# Designing an antibody Fv against an Arf-GAP

The target is Arf-GAP with coiled-coil, ANK repeat and PH domain-containing protein from Percomorphaceae, possibly a single domain of it.

Target sequence: MSLDGTRLLFEGFLQKRKDSIKLRWATYWFRLQNTTLFFYTKKNGSASHLRSYYYIYTVQSVREVQRADSSRFMFEIIMKNGKKKMLAAETAELRQQWVEQLWQSMHLSGCRISDVSPRQ

Starting Fv, numbered sequentially along each chain: VH: QVQLQQPGAELVKPGASVKLSCKASGYTFTDYHMNWVKQRPGQGLEWIGNVSPDDGDTNYNEKFKNKATLTVDTSSSTAYMQLSSLTSDDSAFYYCVRDYAVTLGYWGQGTLVTVSA VL: EIVMTQAAPSVPVTPGESVSISCRSSKSLLQGGQPRYLNWFLQRPGQSPQLLIYRVSNRFSGVPDRFSGSGSETAFTLRTSRVEAEDVGVYYCMQSLQFPFTFGSGTKLELK

Backbone model:
Amino acid sequence: MSLDGTRLLFEGFLQKRKDSIKLRWATYWFRLQNTTLFFYTKKNGSASHLRSYYYIYTVQSVREVQRADSSRFMFEIIMKNGKKKMLAAETAELRQQWVEQLWQSMHLSGCRISDVSPRQ
Amino acid sequence: QVQLQQPGAELVKPGASVKLSCKASGYTFTDYHMNWVKQRPGQGLEWIGNVSPDDGDTNYNEKFKNKATLTVDTSSSTAYMQLSSLTSDDSAFYYCVRDYAVTLGYWGQGTLVTVSA
Amino acid sequence: EIVMTQAAPSVPVTPGESVSISCRSSKSLLQGGQPRYLNWFLQRPGQSPQLLIYRVSNRFSGVPDRFSGSGSETAFTLRTSRVEAEDVGVYYCMQSLQFPFTFGSGTKLELK
């Protein structure tokens, strides 16, 4: 039986660090759909508002970041090319949900990572 | 209105390098990936890679990772592609192309690179 | 990498006819039903390519409604009803489900 009808959808505002030297942050509307993480310049953005995307198969890992002196609830996406994408959720609960959903999406994309045929 | 301005032609010698420019206007430069596409005269299209102008992150087609280097200058809204160790196989049109909806939305007119002794 | 195949290198047409151009992918472009990342481009003689259709069936801005796209997991069709002279050129499909983006070899639409 095919799993091609399985759908993962999680969305919401996250802050993304744009410059690790200047520590500048911007807010985008993120949408995790199956095995692609999209982010838009406005809530519920259309195709014309798509700022960027990460194919989940290019992600190495996702982890919470604990900082005693920060009000931000941070987590990072570590890409297979070594680059790190620092993100922040509005609450610790949302951070946990994002990390869990991203790991679930990574699990869905595991067939793409381990062979040439993706599982849907 | 989205516009991507590229020089029309570059004549270069084998073994040299060339740096192709793509000047963007009509949109917020840092909001979209810039892609590069190769087309040999009379032939099909090959995606070379892209760059995010916001943080400089790149994705390369493996075929071009040792040939092309993609960079941006956000202060001038200009994307660049450097091609190194040029050979006759590098003679082609090279297009810069802005993203739209996870595809190639807005195309420059292309630069014809001719590698000739 | 995903190989895109356009079996017909050219299609001769008479103005006013309907025509279909086919494209196949070496692996499924369908993810959870949506979105599917199959795109169509037209390159008119002497011009750079232009986007016609994105995500299988969505017309890009300014593209006439006589162009439509459809497809399944691996088989895709661009259709244009009532061909006009400005439709002459080479049509390419491209997948953007994963890197590298890959194009079909192109199908040239020629007037008889």

All structures and binding outcomes here are computer predictions, not measurements.

## Heavy D31A and light F99W

What happens with alanine in CDR-H1 and tryptophan in CDR-L3?

Result: The pair is predicted to be strongly deleterious. Heavy Asp31 originally rests against target Arg51, while light Phe99 lies on target Tyr55 and hydrogen-bonds through its backbone to Tyr57. The variant cannot be placed reliably on the target, so neither mutation can be singled out.

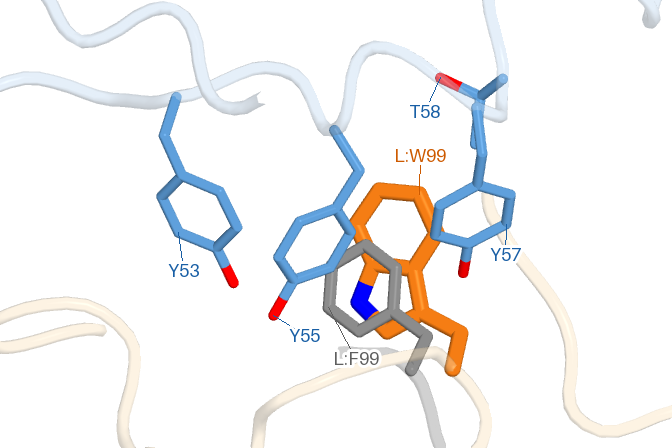
Light F99W near target Tyr55 and Tyr57, with the old side chain gray, the new one orange and target residues blue. Here and below, any dashes link polar atoms that lie close in one sampled model; only those that persist from model to model count as bonds in the text.

## Heavy D55N and light K27E

How does neutralizing a CDR-H2 charge while reversing one in CDR-L1 affect the starting design?

Result: Predicted affinity is lower. Heavy Asp55 forms salt bridges with target Lys16 and Lys85, whereas asparagine only grazes Lys85. Light position 27 makes no lasting contact either way, so the lost charge pairing is the likelier cause.

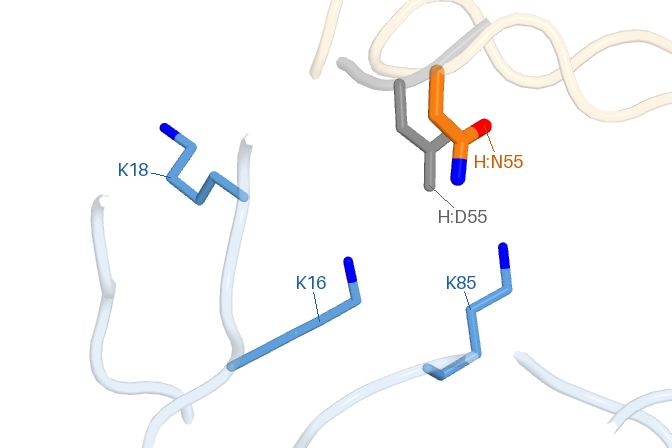
Heavy D55N near target Lys16, Lys18 and Lys85.

## Heavy D31Q and S52E

What if CDR-H1 loses an acid and CDR-H2 gains one?

Result: The change is predicted to be beneficial, and this becomes the best design so far. Heavy Gln31 still leans on target Arg51. Heavy Ser52 hardly reaches that arginine, but the longer, negative glutamate forms salt bridges with target Arg51 and Lys85, and packs and hydrogen-bonds with target Tyr54. These additions plausibly explain the gain, though the mutations are not separated.

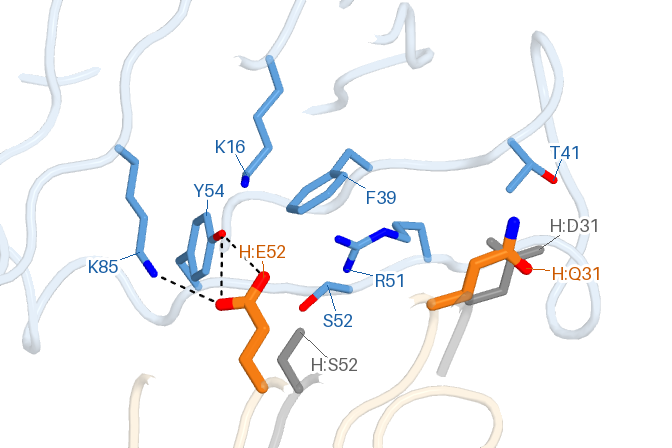
Heavy S52E and D31Q near target Arg51, Tyr54 and Lys85.

## Heavy D57F and V102F

How do phenylalanines fare in CDR-H2 and CDR-H3?

Result: Predicted affinity is much lower, and no dependable complex emerges. In the best design so far, heavy Asp57 engages target Asn81, Lys83 and Lys85, and heavy Val102 nestles against target Phe38 and Tyr53. Lost charge, crowding or both could be responsible.

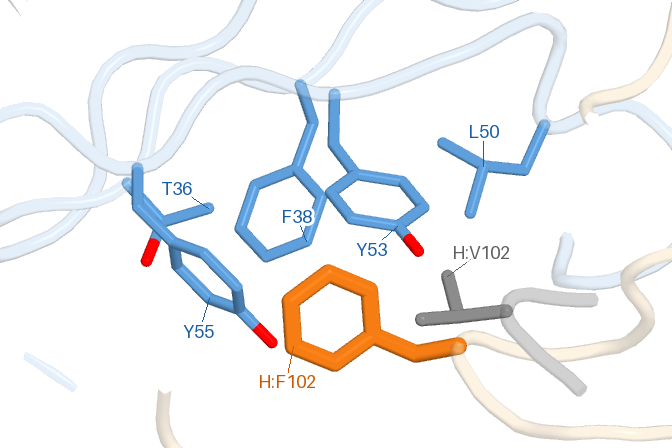
Heavy V102F near target Phe38, Tyr53 and Tyr55.

## Heavy Y100F and light Y54N

What follows from replacing one tyrosine in CDR-H3 and another in the light framework?

Result: Together they are predicted to be deleterious. Both tyrosines lie against Ala47 in a target helix. Heavy Phe100 keeps that contact but loses target Ser48, and light Asn54 has no stable partner. Thinner coverage of the helix may contribute.

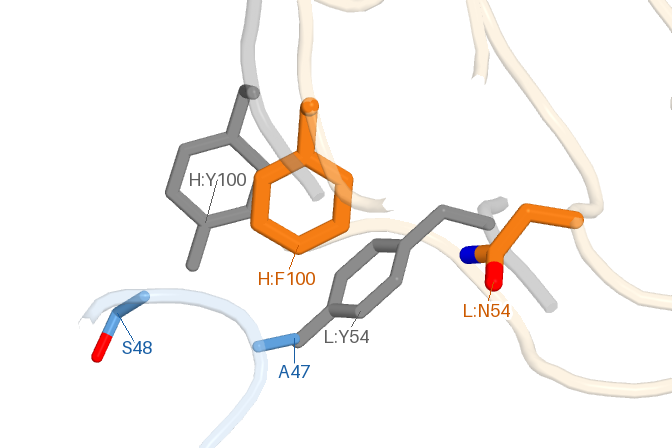
Heavy Y100F and light Y54N near target Ala47 and Ser48.

## Heavy H33F and light F99I

What is the effect of exchanging two rings, in CDR-H1 and CDR-L3, for other hydrophobic groups?

Result: A large drop in affinity is predicted, with no trustworthy binding arrangement. Heavy His33 normally hydrogen-bonds to target Ser52 and packs against Tyr53, while light Phe99 covers target Tyr53 and Tyr55. Phenylalanine cannot supply histidine's hydrogen bond and isoleucine lacks a flat face, so either could matter.

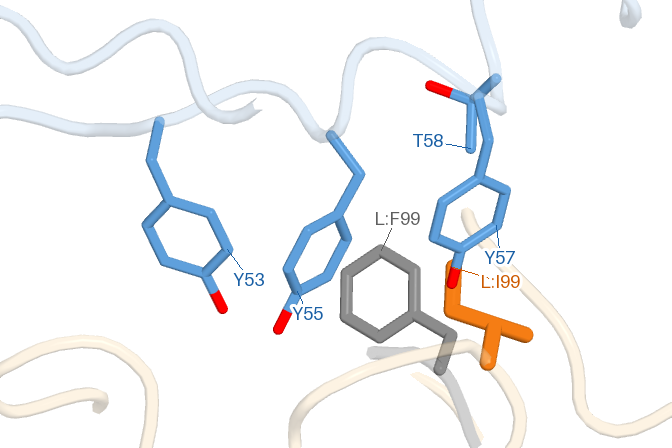
Light F99I near target Tyr53, Tyr55 and Tyr57.

## Heavy Q31Y and D57E

How does a ring in CDR-H1 combine with a longer acid in CDR-H2?

Result: The combination is predicted to be strongly deleterious. Heavy Tyr31 retains target Arg51 and adds Thr41. Heavy Glu57 keeps target Lys83 and Lys85 but loses the hydrogen bond to Asn81, and neighboring heavy Asp55 loses its backbone bond to target Lys83. The extra length may unsettle CDR-H2, although the tyrosine could share the blame.

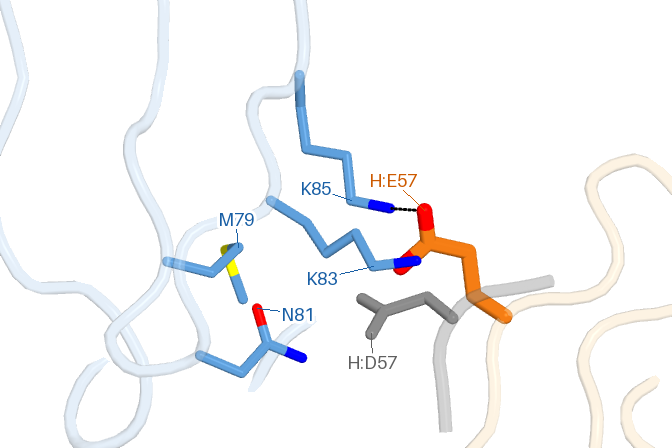
Heavy D57E near target Asn81, Lys83 and Lys85.

## Heavy G56W and light Q98W

What do tryptophans do in CDR-H2 and CDR-L3?

Result: Predicted affinity falls sharply. Light Trp98 lies on target Tyr57, as glutamine does. Heavy Gly56 just brushes target Lys83, while tryptophan settles against target Ser20. The nearby heavy acids gain salt bridges to target Lys16 and Lys18, but heavy Glu52 and Asp55 both lose target Lys85, suggesting an unfavorable shift of the loop.

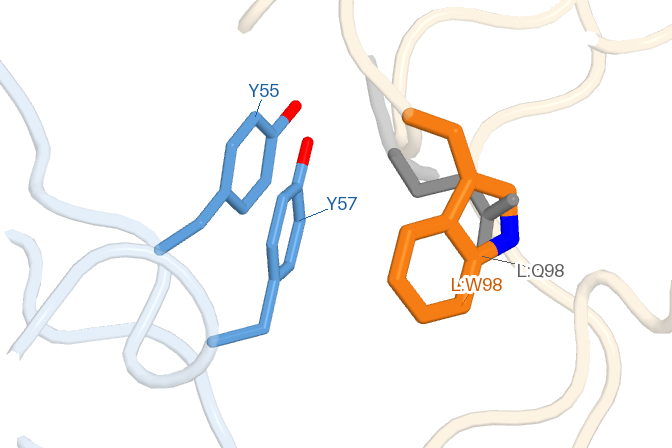
Light Q98W near target Tyr55 and Tyr57.

## Heavy Y100Q

What happens when a flexible amide replaces this CDR-H3 ring?

Result: On its own, the mutation is predicted to be strongly deleterious. Glutamine hydrogen-bonds to the backbone of target Ala47 but gives up the packing on Ala47 and Ser48. Heavy His33 also stops packing on target Tyr53, and light Tyr54 leaves target Ala47. One hydrogen bond apparently cannot replace a ring that supports the surrounding fit.

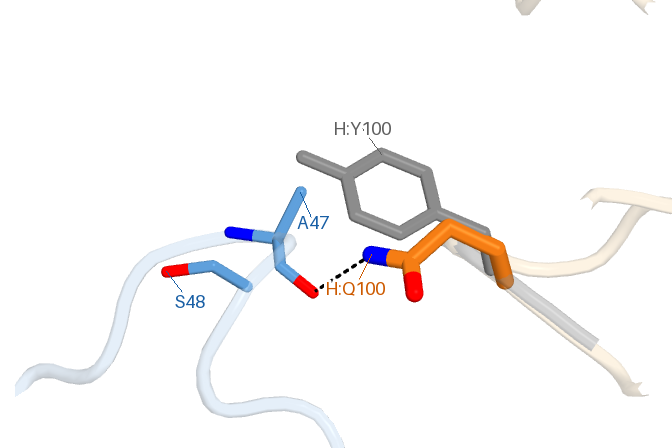
Heavy Y100Q near target Ala47 and Ser48.

## Heavy E52Y and D57E

How does CDR-H2 respond when one acid becomes aromatic and another lengthens?

Result: The variant has far lower predicted affinity. Heavy Tyr52 hydrogen-bonds to target Arg51 and touches Ser52, but forfeits glutamate's two salt bridges and its hold on target Tyr54. Heavy Glu57 again misses target Asn81. Both losses are plausible causes.

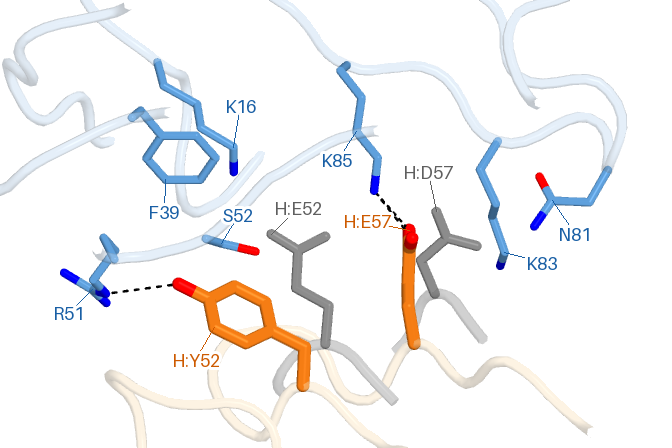
Heavy E52Y and D57E near target Arg51, Ser52, Asn81, Lys83 and Lys85.

## Heavy Y100F and light R55A

What if the CDR-H3 tyrosine loses its hydroxyl and a CDR-L2 arginine is trimmed?

Result: Predicted affinity is higher, making this the best design so far. Heavy Phe100 preserves packing on target Ala47 and Ser48, so the hydroxyl seems dispensable. Light position 55 has no persistent contact before or after. Hydrogen bonds appear elsewhere, from heavy Thr58, light Gln31 and light Gly32 to target Asn81, Thr35 and Arg7, respectively. Removing a positive charge may suit this basic target, but local contacts do not explain the gain or assign it to either mutation.

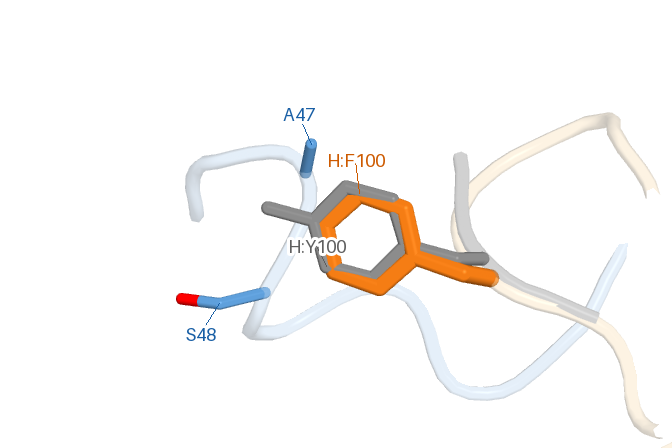
Heavy Y100F near target Ala47 and Ser48.

## Heavy Q31D

What does restoring the original CDR-H1 aspartate do?

Result: The reversion is predicted to be beneficial and is carried forward as the best design so far. Glutamine packs against target Arg51 and bonds to it through the backbone. Aspartate keeps the packing and forms salt bridges with target Lys18 and Arg51, so charge pairing probably drives the gain. This also suggests that heavy S52E was the useful half of its earlier pair.

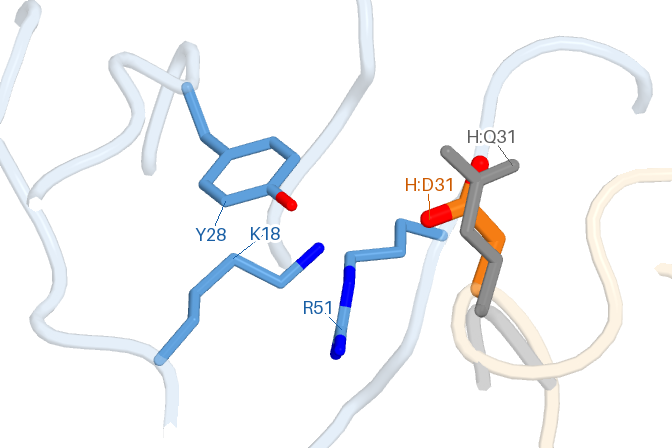
Heavy Q31D near target Lys18, Tyr28 and Arg51.

## Heavy Y32Q

How does an amide compare with tyrosine at the next CDR-H1 position?

Result: It is predicted to be neutral and is not kept. Heavy Tyr32 only skims target Leu50 and Arg51, so there is little to lose. Glutamine adds a hydrogen bond to the Leu50 backbone without evident benefit.

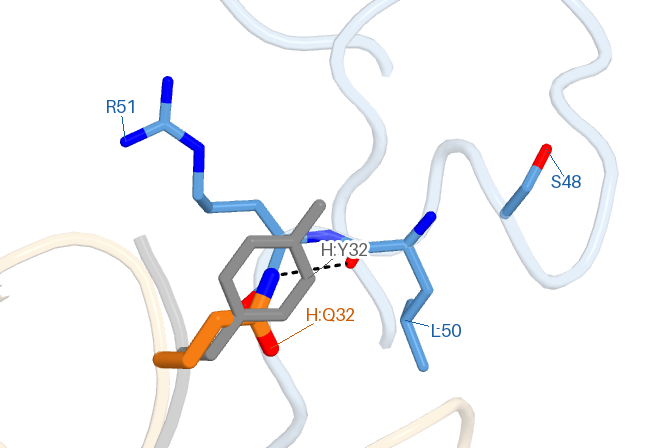
Heavy Y32Q near target Ser48, Leu50 and Arg51.

## Heavy V102R and light L97Q

What comes of making hydrophobic residues in CDR-H3 and CDR-L3 polar?

Result: Predicted affinity is much lower. Heavy Val102 fits against target Phe38, Tyr53 and Tyr55. Arginine keeps the tyrosines and hydrogen-bonds to Tyr55, but loses Phe38. Light position 97 scarcely meets target Tyr55 in either form. With the earlier phenylalanine variant, this hints that heavy position 102 prefers a compact side chain, though neither test isolates it.

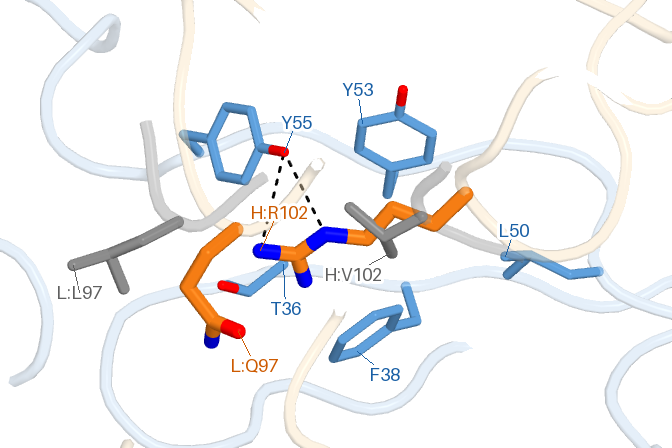
Heavy V102R and light L97Q near target Phe38, Tyr53 and Tyr55.

## Heavy T58I

What changes when this CDR-H2 threonine becomes hydrophobic?

Result: Predicted affinity is about the same, and threonine stays. Its backbone hydrogen bond to target Asn81 gives way to a glancing contact, suggesting that this bond contributes little.

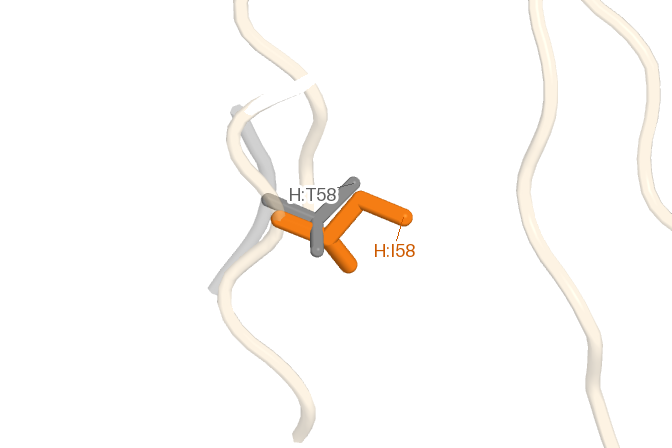
Heavy T58I, with no target residue near enough to be drawn.

## Heavy Y32F and light Y54L

How do nonpolar replacements for tyrosines in CDR-H1 and the light framework fare?

Result: The pair is predicted to be neutral and is not adopted. Heavy Phe32 gains packing on target Arg51, while light Leu54 loses target Ala47. The effects may be small or may cancel. Losing that light-chain contact therefore may not, by itself, explain the earlier variant containing light Y54N.

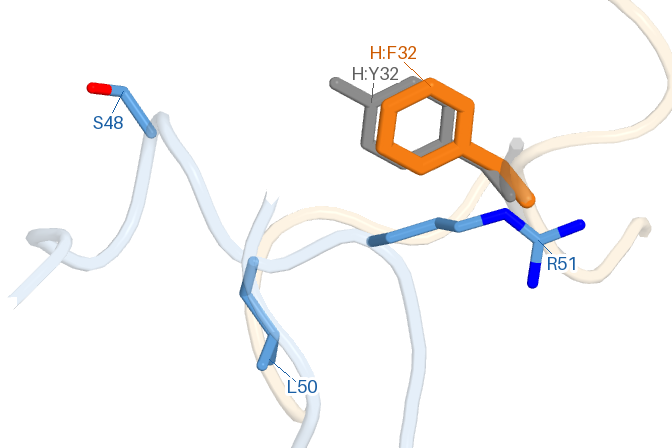
Heavy Y32F near target Ser48, Leu50 and Arg51.

## What the predictions favor

The best design overall carries heavy S52E, heavy Y100F and light R55A, with heavy Asp31 restored. Its interface is modelled with confidence, and its predicted affinity is far higher than the starting design's.

Final sequence: VH: QVQLQQPGAELVKPGASVKLSCKASGYTFTDYHMNWVKQRPGQGLEWIGNVEPDDGDTNYNEKFKNKATLTVDTSSSTAYMQLSSLTSDDSAFYYCVRDFAVTLGYWGQGTLVTVSA VL: EIVMTQAAPSVPVTPGESVSISCRSSKSLLQGGQPRYLNWFLQRPGQSPQLLIYAVSNRFSGVPDRFSGSGSETAFTLRTSRVEAEDVGVYYCMQSLQFPFTFGSGTKLELK

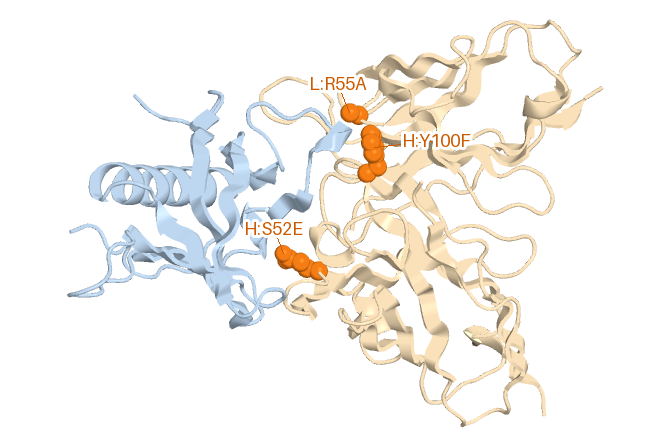
The final complex, with the target pale blue, the binder pale orange and side chains that differ from the start as orange spheres.

The predictions favor acids facing the target's basic strand residues. Heavy Asp31 pairs with target Lys18 and Arg51, while heavy Glu52, Asp55 and Asp57 converge on target Lys85. Reach appears to matter too, with glutamate favored at heavy 52 and the shorter aspartate at heavy 57.

Target Ala47 and Ser48 favor a ring at heavy 100. The target's aromatic patch of Phe38, Tyr53 and Tyr55 is best served, among the variants tried, by compact heavy Val102 alongside heavy His33 and light Phe99, although these were only changed in pairs. Heavy positions 32 and 58 appear more tolerant.

The predictions argue against neutralizing those acids, adding bulk within CDR-H2 or at heavy 102, and trading ring packing at heavy 100 for a lone hydrogen bond.